User: My target is an ABM domain-containing protein from bacteria.

Target sequence: MFVVLYRWSLIHGAEESFVSAWQEVTKYFLDNFDSLGSRLHKGDDGIWYAYAQWKSAEQRNFAAENSPDLEDVFKQMRNATKERYSEIVLDIHSDLLKRGNLD

Starting nanobody, numbered sequentially: QVQLVESGGGLVQAGGSLRLSCAASGRTNDLFRMGWFRQAPGKERESVAAINIFFGIKHYADSVKGRFTISRDNSKNTVYLQMNSLKPEDTAVYYCAANDRYAPLTEESVNYWGQGTQVTVSS

Here is the predicted structure of the unmutated complex.
């Protein structure tokens, strides 16, 4: 299990453009590279966070490095971003989330 | 329309360390990969390390793994190569390189080259 937290500050007014591009990237990874999914969050500190899961770091790296079709989407995402912070790799120490509650 | 300027090269004893810097200017928002190549006298230029600017994913040549670390300053469009445990065979001209296509950083995919900085490791 590879768990990663991505963090961005966004250009003011570019939030919808960022979310649209992020969704397209995330769906592409789900559909084409066996991503275990991701959730995008707007923090109350003004920072945007995405929690993502993969079976391994190698699978995440392979997907990221073999997605030339996403070039324009990556540009859209980057153009909406003021700063992208370094990723934080997380180790699941305990999991007490409820399953299947989100409608 | 991207310019790359290397710095930090020099002469160092075997076992020593150096830190190379590459500052990018111009249309840096178009870049997807940055990295380092090197060319020793009489040899072909080879990849040393690269970073996917978008994801922060790093790649290293086998000959430098565990000794060299590539990193990026998010705020300054600057990429660094920390070179530790230097060996005489690391002696080469080191070139900063970047591409503006979403593709692995190879000799063929490089769009922008720096002028090079000499690293000399004496025994």
């Amino acid at each position: 299990m590879f768990v990663v937290l991505y963090r961005w500050s966004l250009i003011h007014g570019a939030e919808e453009s960022f979310v649209s591009a992020w969704q397209e990237v995330t769906k592409y990874f789900l559909d084409n590279f066996d991503s275990l999914g991701s959730r995008l969050h707007k923090g109350d500190d003004g920072i945007w966070y995405a929690y993502a899961q993969w079976k391994s770091a190698e699978q995440r790296n392979f997907a990221a490095e073999n997605s030339p079709d996403l070039e324009d989407v990556f540009k859209q995402m980057r153009n909406a971003t003021k700063e992208r912070y370094s990723e934080i790799v997380l180790d699941i120490h305990s999991d007490l989330l409820k399953r299947g509650n989100l409608d | 329309q991207v310019q790359l300027v290397e710095s930090g090269g020099g002469l160092v004893q075997a076992g020593g360390s150096l830190r190379l810097s590459c500052a990018a200017s111009g249309r840096t928002n178009d870049l997807f990969r940055m990295g380092w190549f090197r060319q020793a006298p009489g040899k072909e230029r080879e990849s040393v390390a690269a970073i996917n600017i978008f994801f922060g994913i790093k790649h290293y040549a086998d000959s430098v793994k565990g000794r060299f670390t590539i990193s990026r300053d998010n705020s300054k469009n600057t990429v660094y190569l920390q070179m530790n445990s230097l060996k005489p065979e690391d002696t080469a001209v080191y070139y900063c390189a970047a591409n503006d296509r979403y593709a692995p950083l190879t000799e063929e995919s490089v769009n922008y080259w720096g002028q090079g900085t000499q690293v000399t490791v004496s025994s």

Reply: All structures and binding changes here are computed predictions, not laboratory measurements.

User: Should I expect L31F to boost binding?

Reply: No, expect no real change, so the parent stays. In CDR1, L31 hydrogen-bonds to target R78 through its backbone, while F31 only grazes R78. That bond may matter little.

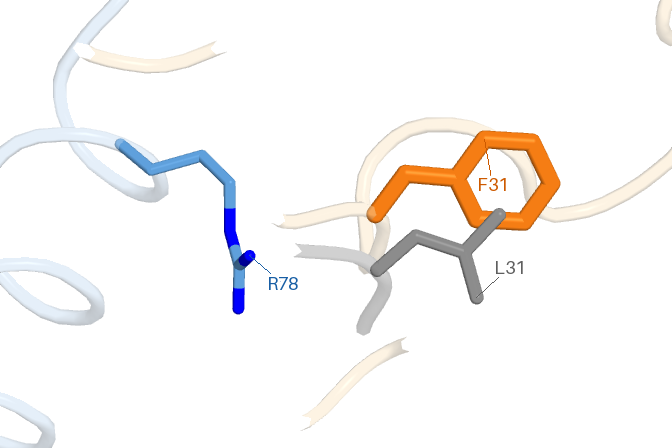
L31F beside target R78, with the old side chain gray, the new one orange and target residues blue. Here and below, any dashes link polar atoms that lie close in one sampled model; only those that persist from model to model count as bonds in the text.

User: If we introduced F54Y, F55I and Y102V, should we expect the binder to improve?

Reply: No, expect a steep decline, with no reliable pose. In the parent, F54 and F55 in CDR2 and Y102 in CDR3 all press against target F74. Changing them together probably disrupts a hydrophobic cluster.

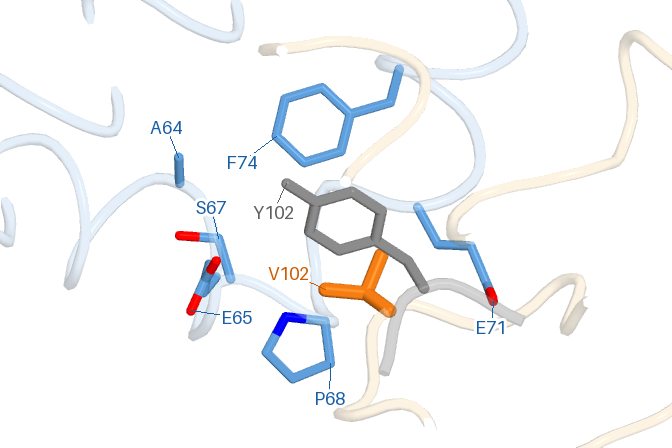
Y102V with target A64, S67, E71 and F74.

User: I'm thinking about F54H, F55V and D100G. Worth it?

Reply: Probably not; binding is predicted to fall sharply, and the placement becomes uncertain. D100 in CDR3 only brushes target E71, so I would sooner suspect the lost phenylalanines, which cover target F29, A64, F74 and M77.

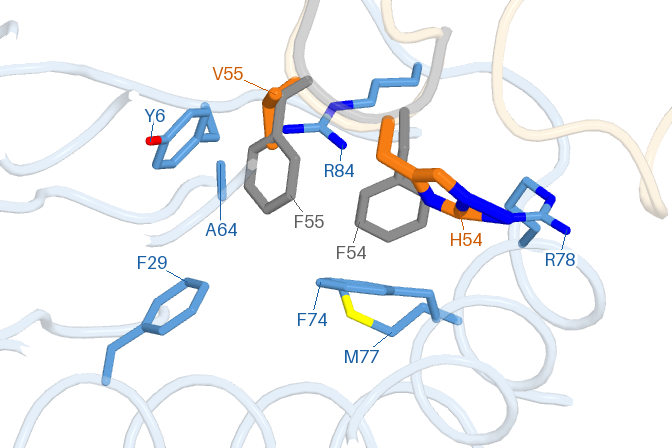
F54H and F55V with target F29, A64, F74 and M77.

User: What's the binding outcome of F55N alone?

Reply: A large predicted reduction. F55 nestles against target F29, A64 and F74, whereas N55 merely skims A64, E65 and R84. Hydrogen bonds rearrange elsewhere too, but the likely cause is a small polar amide leaving a nonpolar patch unfilled.

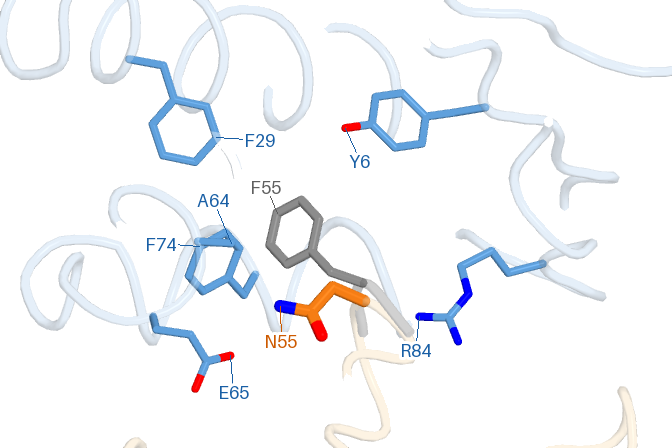
F55N with target F29, A64 and F74.

User: Assume F54L, D100E and N111D were introduced. Is binding predicted to drop?

Reply: No, it's predicted to rise, and this mutant becomes the parent. L54 gives up target M77 but keeps the contact with F74 and the backbone hydrogen bond to R84, so a ring appears unnecessary there. E100 lightly touches target E71 and K75, and position 111 in CDR3 makes no lasting contact. The contacts don't reveal which mutation helps.

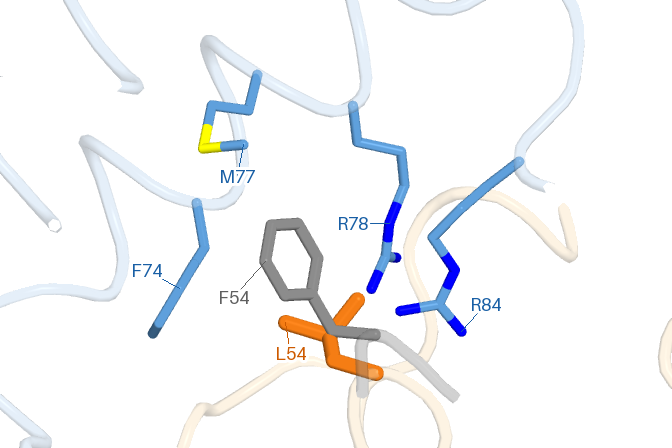
F54L with target F74, M77 and R84.

User: Should I expect D30E, F32W and Y102L to boost binding?

Reply: No, expect a large decline and no dependable pose. In CDR1, D30 is peripheral, but F32 lies against target E71, F74, K75 and R78. Tryptophan may crowd that site, while leucine lacks the hydroxyl Y102 offers to target A64's backbone.

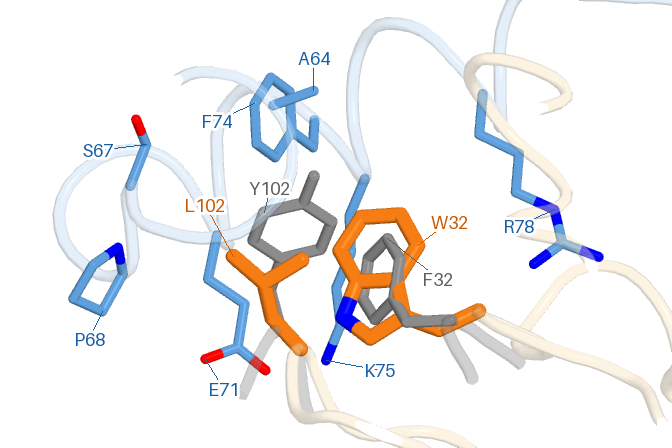
Y102L and F32W with target A64, E71, F74 and R78.

User: If we introduced L54Y, F55Y and Y102V, should we expect improvement?

Reply: No, expect a decline. Y54 gains a hydrogen bond to target W8 but leaves F74. Y55 keeps most of its packing, losing target F29. V102 still touches target F74 and bonds to E71 through its backbone, but no longer reaches A64. The new polar contact seemingly cannot offset these losses.

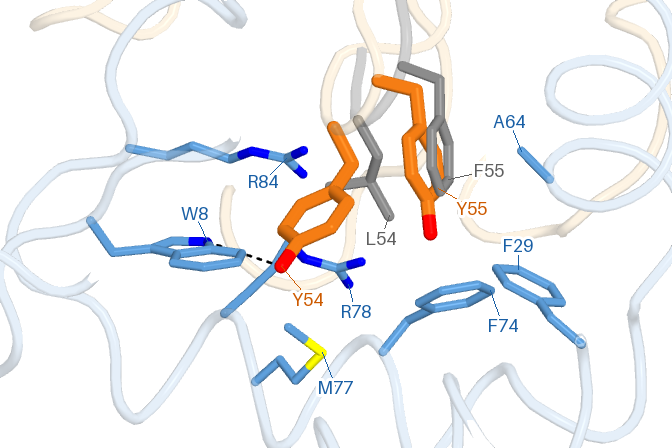
F55Y and L54Y with target W8, F29, F74 and R84.

User: I'm considering F32Y, L54Y and Y102I. Worth it?

Reply: Probably not; a steep fall in binding is predicted. Y54 again bonds to target W8, and I102 loses the bond to target A64. Y32 takes that bond over but abandons target E71, K75 and R78, which may be a poor trade.

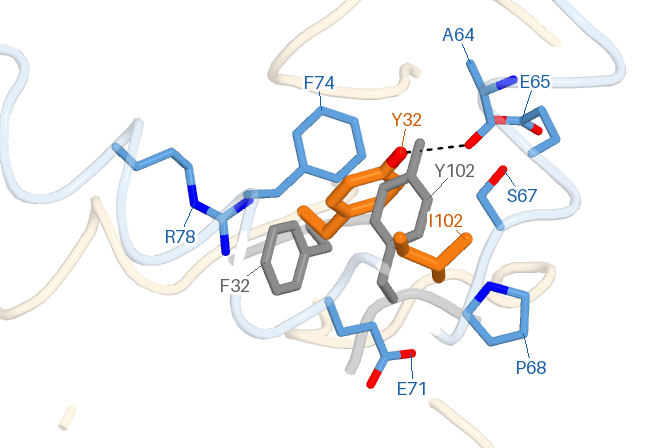
Y102I and F32Y with target A64, E71, F74 and R78.

User: What's the binding outcome of F32Y, L54I and I57R?

Reply: A large predicted reduction, without a trustworthy pose. The parent's I57 in CDR2 rests on target N61 and E65. Arginine might look suited to that glutamate, but any benefit is hidden in a mutant that also alters both F32 and L54, partners of target F74.

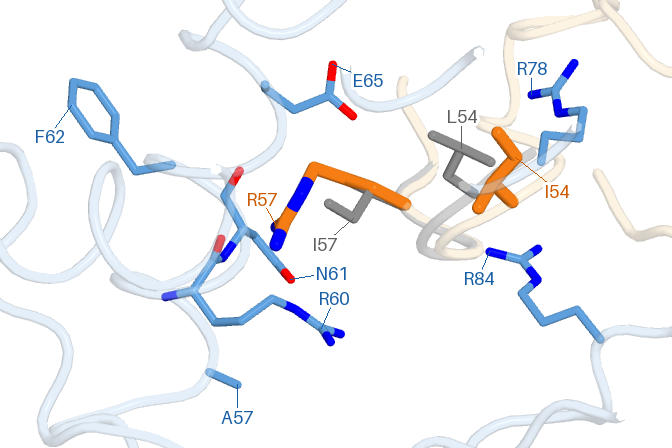
I57R and L54I overlaid on the parent's pose, with target R60, N61, E65 and R84.

User: Suppose N99G were introduced. Is binding predicted to drop?

Reply: No, it's predicted to rise, making this the new parent. Neither residue at this CDR3 position steadily touches the target, and the only contact change is that binder N52 stops packing against target E65. Glycine may let the loop settle more comfortably, though the contacts don't explain the gain.

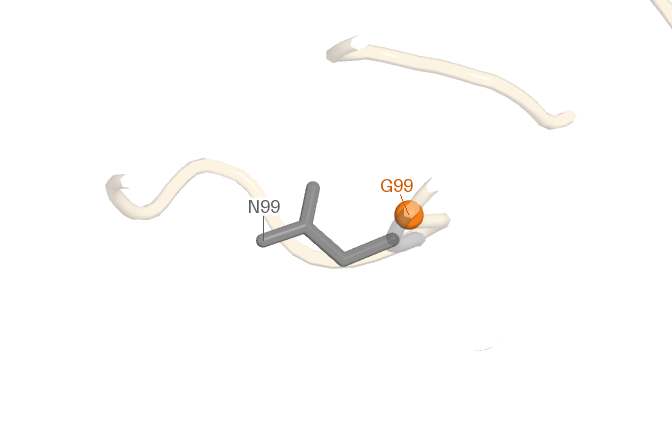
N99G, with no target residue close enough to draw.

User: Should I expect L31V, L54V and Y102K to boost binding?

Reply: No, expect a sharp decline, with no settled pose. Valine shortens the side chain that reaches target F74 from position 54, and lysine puts a charge where Y102's ring meets A64 and F74. Either could weaken the cluster.

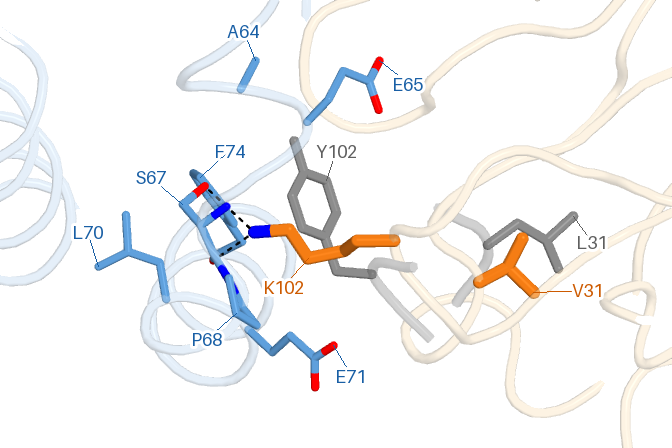
Y102K and L31V with target A64, E71 and F74.

User: If we introduced G56S, K58T and A103I, should the binder improve?

Reply: Yes, improvement is expected, and all three carry forward into the parent. Positions 56 and 58 in CDR2 have no steady target contact before or after, while I103 in CDR3 newly brushes target P68. That small nonpolar touch or better loop shape could help, but no mutation can be credited individually.

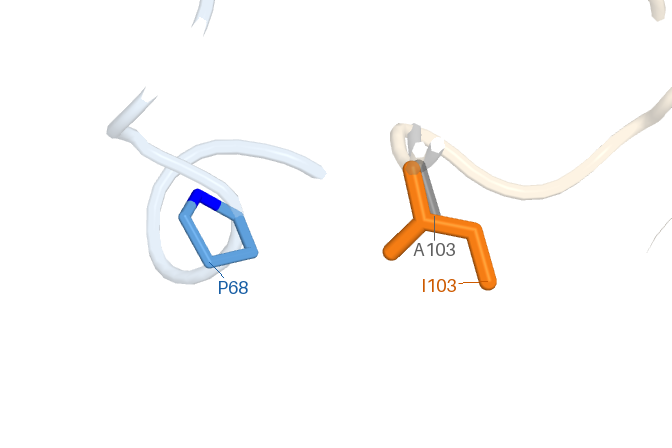
A103I beside target P68.

User: Would L54F, F55Q and Y102F be worth it?

Reply: Probably not; predicted binding falls steeply and the pose is unresolved. F54 was tolerated in the starting design, so suspicion falls on polar Q55 at the nonpolar patch and on F102, which cannot make the hydroxyl bond to target A64.

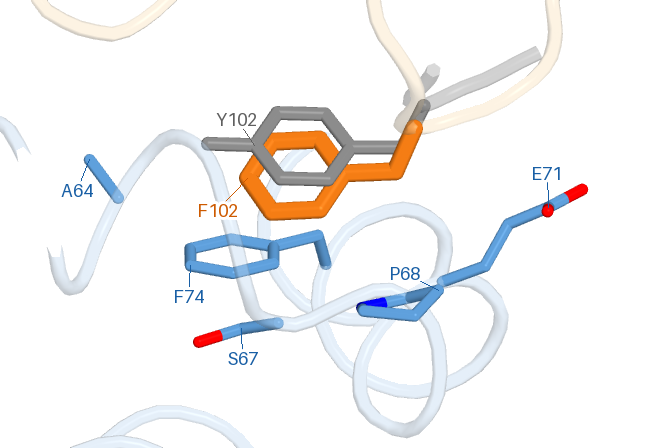
Y102F with target A64, S67, E71 and F74.

User: What's the binding outcome of D30W, F55R and Y102H?

Reply: A large predicted reduction, with no convincing placement. D30 hardly meets target R78, but R55 would bring positive charge to the nonpolar patch, beside target R60. H102 is also shorter and more polar than the tyrosine it replaces.

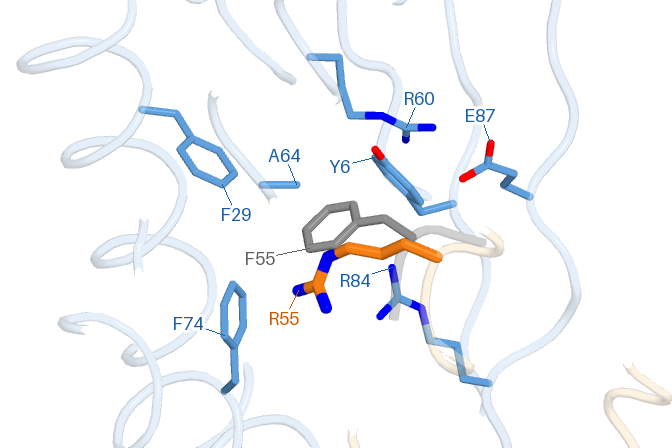
F55R overlaid on the parent's pose, with target F29, R60, A64 and F74.

User: Assume D30E, L54Y and F55T were introduced. Is binding predicted to drop?

Reply: Yes, it's predicted to drop sharply. E30 stays marginal, and Y54 adds hydrogen bonds to target W8 and T81 along with broader packing. But T55 loses target F29, R60, A64 and F74, and binder Y102 stops packing on A64 and S67. Extra contacts at 54 apparently cannot replace the ring at 55.

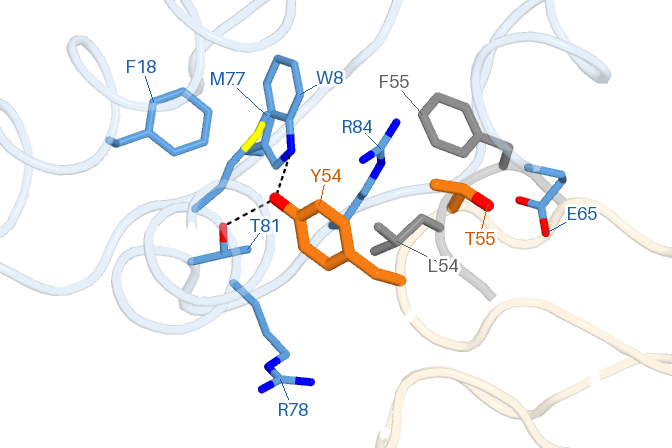
L54Y and F55T with target W8, M77, T81 and R84.

User: Should I expect F55R, I57L and Y102F to boost binding?

Reply: No, expect a major decline and an uncertain pose. I57L is a mild swap beside target N61 and E65, so the likelier culprits are the charge at 55 and the missing hydroxyl at 102.

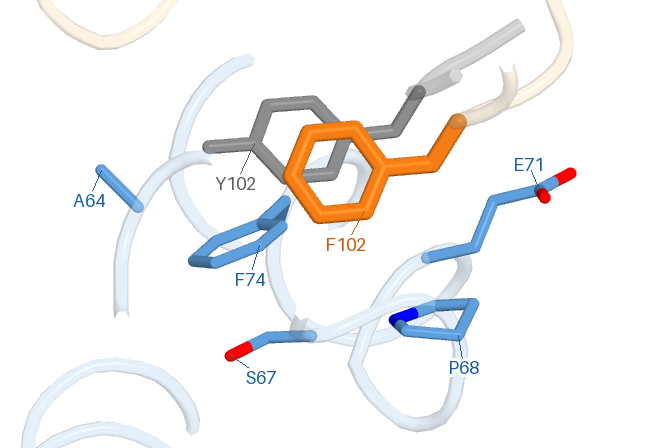
Y102F with target A64, P68, E71 and F74.

User: If we introduced I57Q, H59R and Y102I, should we expect improvement?

Reply: No, expect a steep decline, with no credible pose. I57 and H59 in CDR2 both lean on target E65, and Y102 binds the neighboring A64. Even with F55 intact, disturbing all three may loosen the hold on that helix.

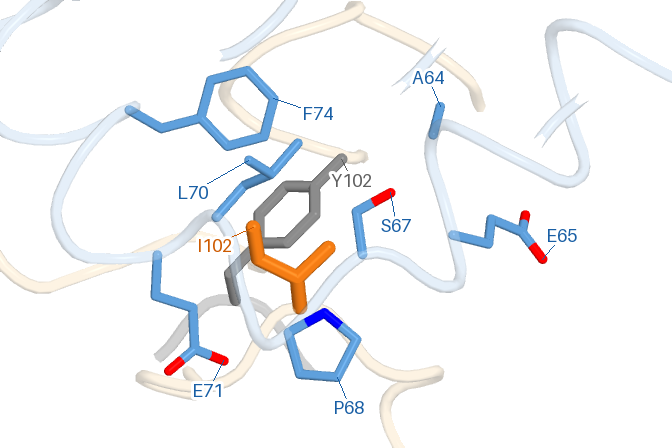
Y102I with target A64, E65, E71 and F74.

User: I'm thinking about F32I, N52R and L54V. Worth it?

Reply: Probably not; binding is predicted to fall heavily, and the pose shifts. In CDR2, R52 turns N52's hydrogen bond to target E65 into a salt bridge and bonds to A64's backbone. However, I32 retains only target R78, and V54 moves to Y6, R84 and E87. Both leave target F74, which plausibly outweighs the new bonds.

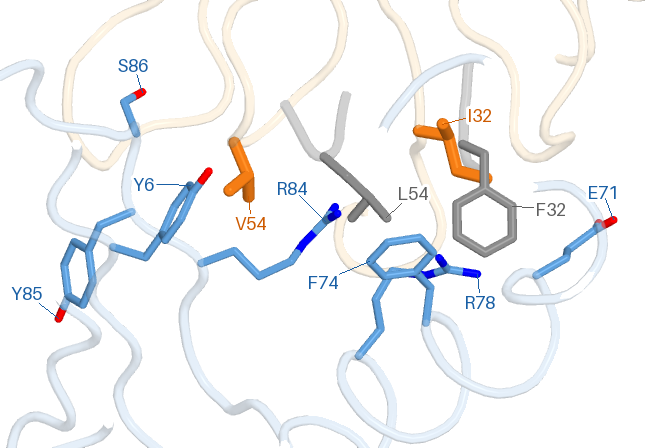
L54V and F32I with target Y6, F74, R78 and R84.

User: What's the binding outcome of D30E, I57F and E100L?

Reply: A large predicted reduction. E30 gains a backbone hydrogen bond to target R78 and F57 adds contact with A64, while L100 loses the faint touch on E71 and K75. Binder F55 also slips off target R60, perhaps crowded by F57, but these modest changes don't explain so large a fall.

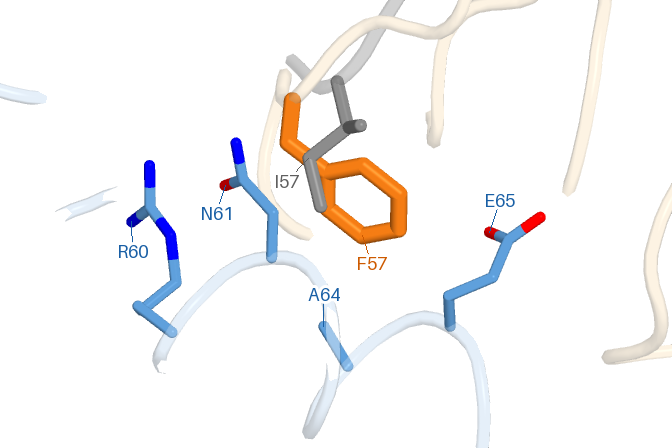
I57F with target R60, N61, A64 and E65.

User: Which design comes out best, and what does this target want?

Reply: The best carries F54L, G56S, K58T, N99G, D100E, A103I and N111D. It is predicted to bind far better than the start, with a confidently modelled interface.

Final sequence: QVQLVESGGGLVQAGGSLRLSCAASGRTNDLFRMGWFRQAPGKERESVAAINILFSITHYADSVKGRFTISRDNSKNTVYLQMNSLKPEDTAVYYCAAGERYIPLTEESVDYWGQGTQVTVSS

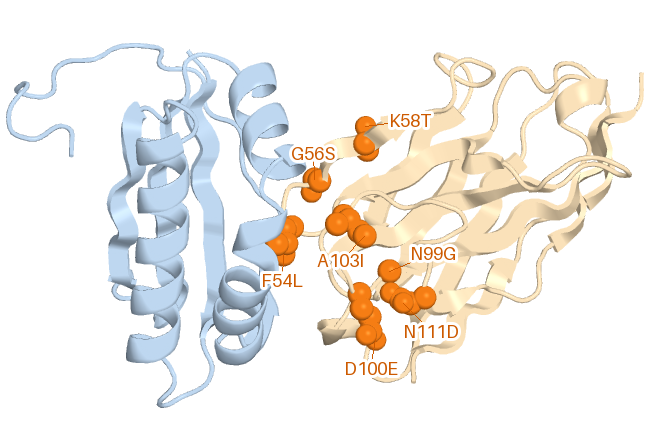
The final complex, with the target pale blue, the binder pale orange and side chains that differ from the start as orange spheres.

The predictions favor surrounding target F74 with binder F32, L54, F55 and Y102. The clearest case is phenylalanine at 55, covering target F29 and A64. Leucine or phenylalanine suits 54. Keeping F32 and Y102, with its hydrogen bond to target A64, is also favored, though neither is changed in isolation.

Around this core, binder R33 and R101 form salt bridges with target E65 and E71, respectively. Binder N52, I57 and H59 also meet E65, while the CDR1 backbone bonds to target R78.

The predictions disfavor small, polar or charged residues at 55, and trading core packing for new polar bonds. The gains come from mutants that preserve the cluster and mostly alter nearby loop positions with little direct target contact.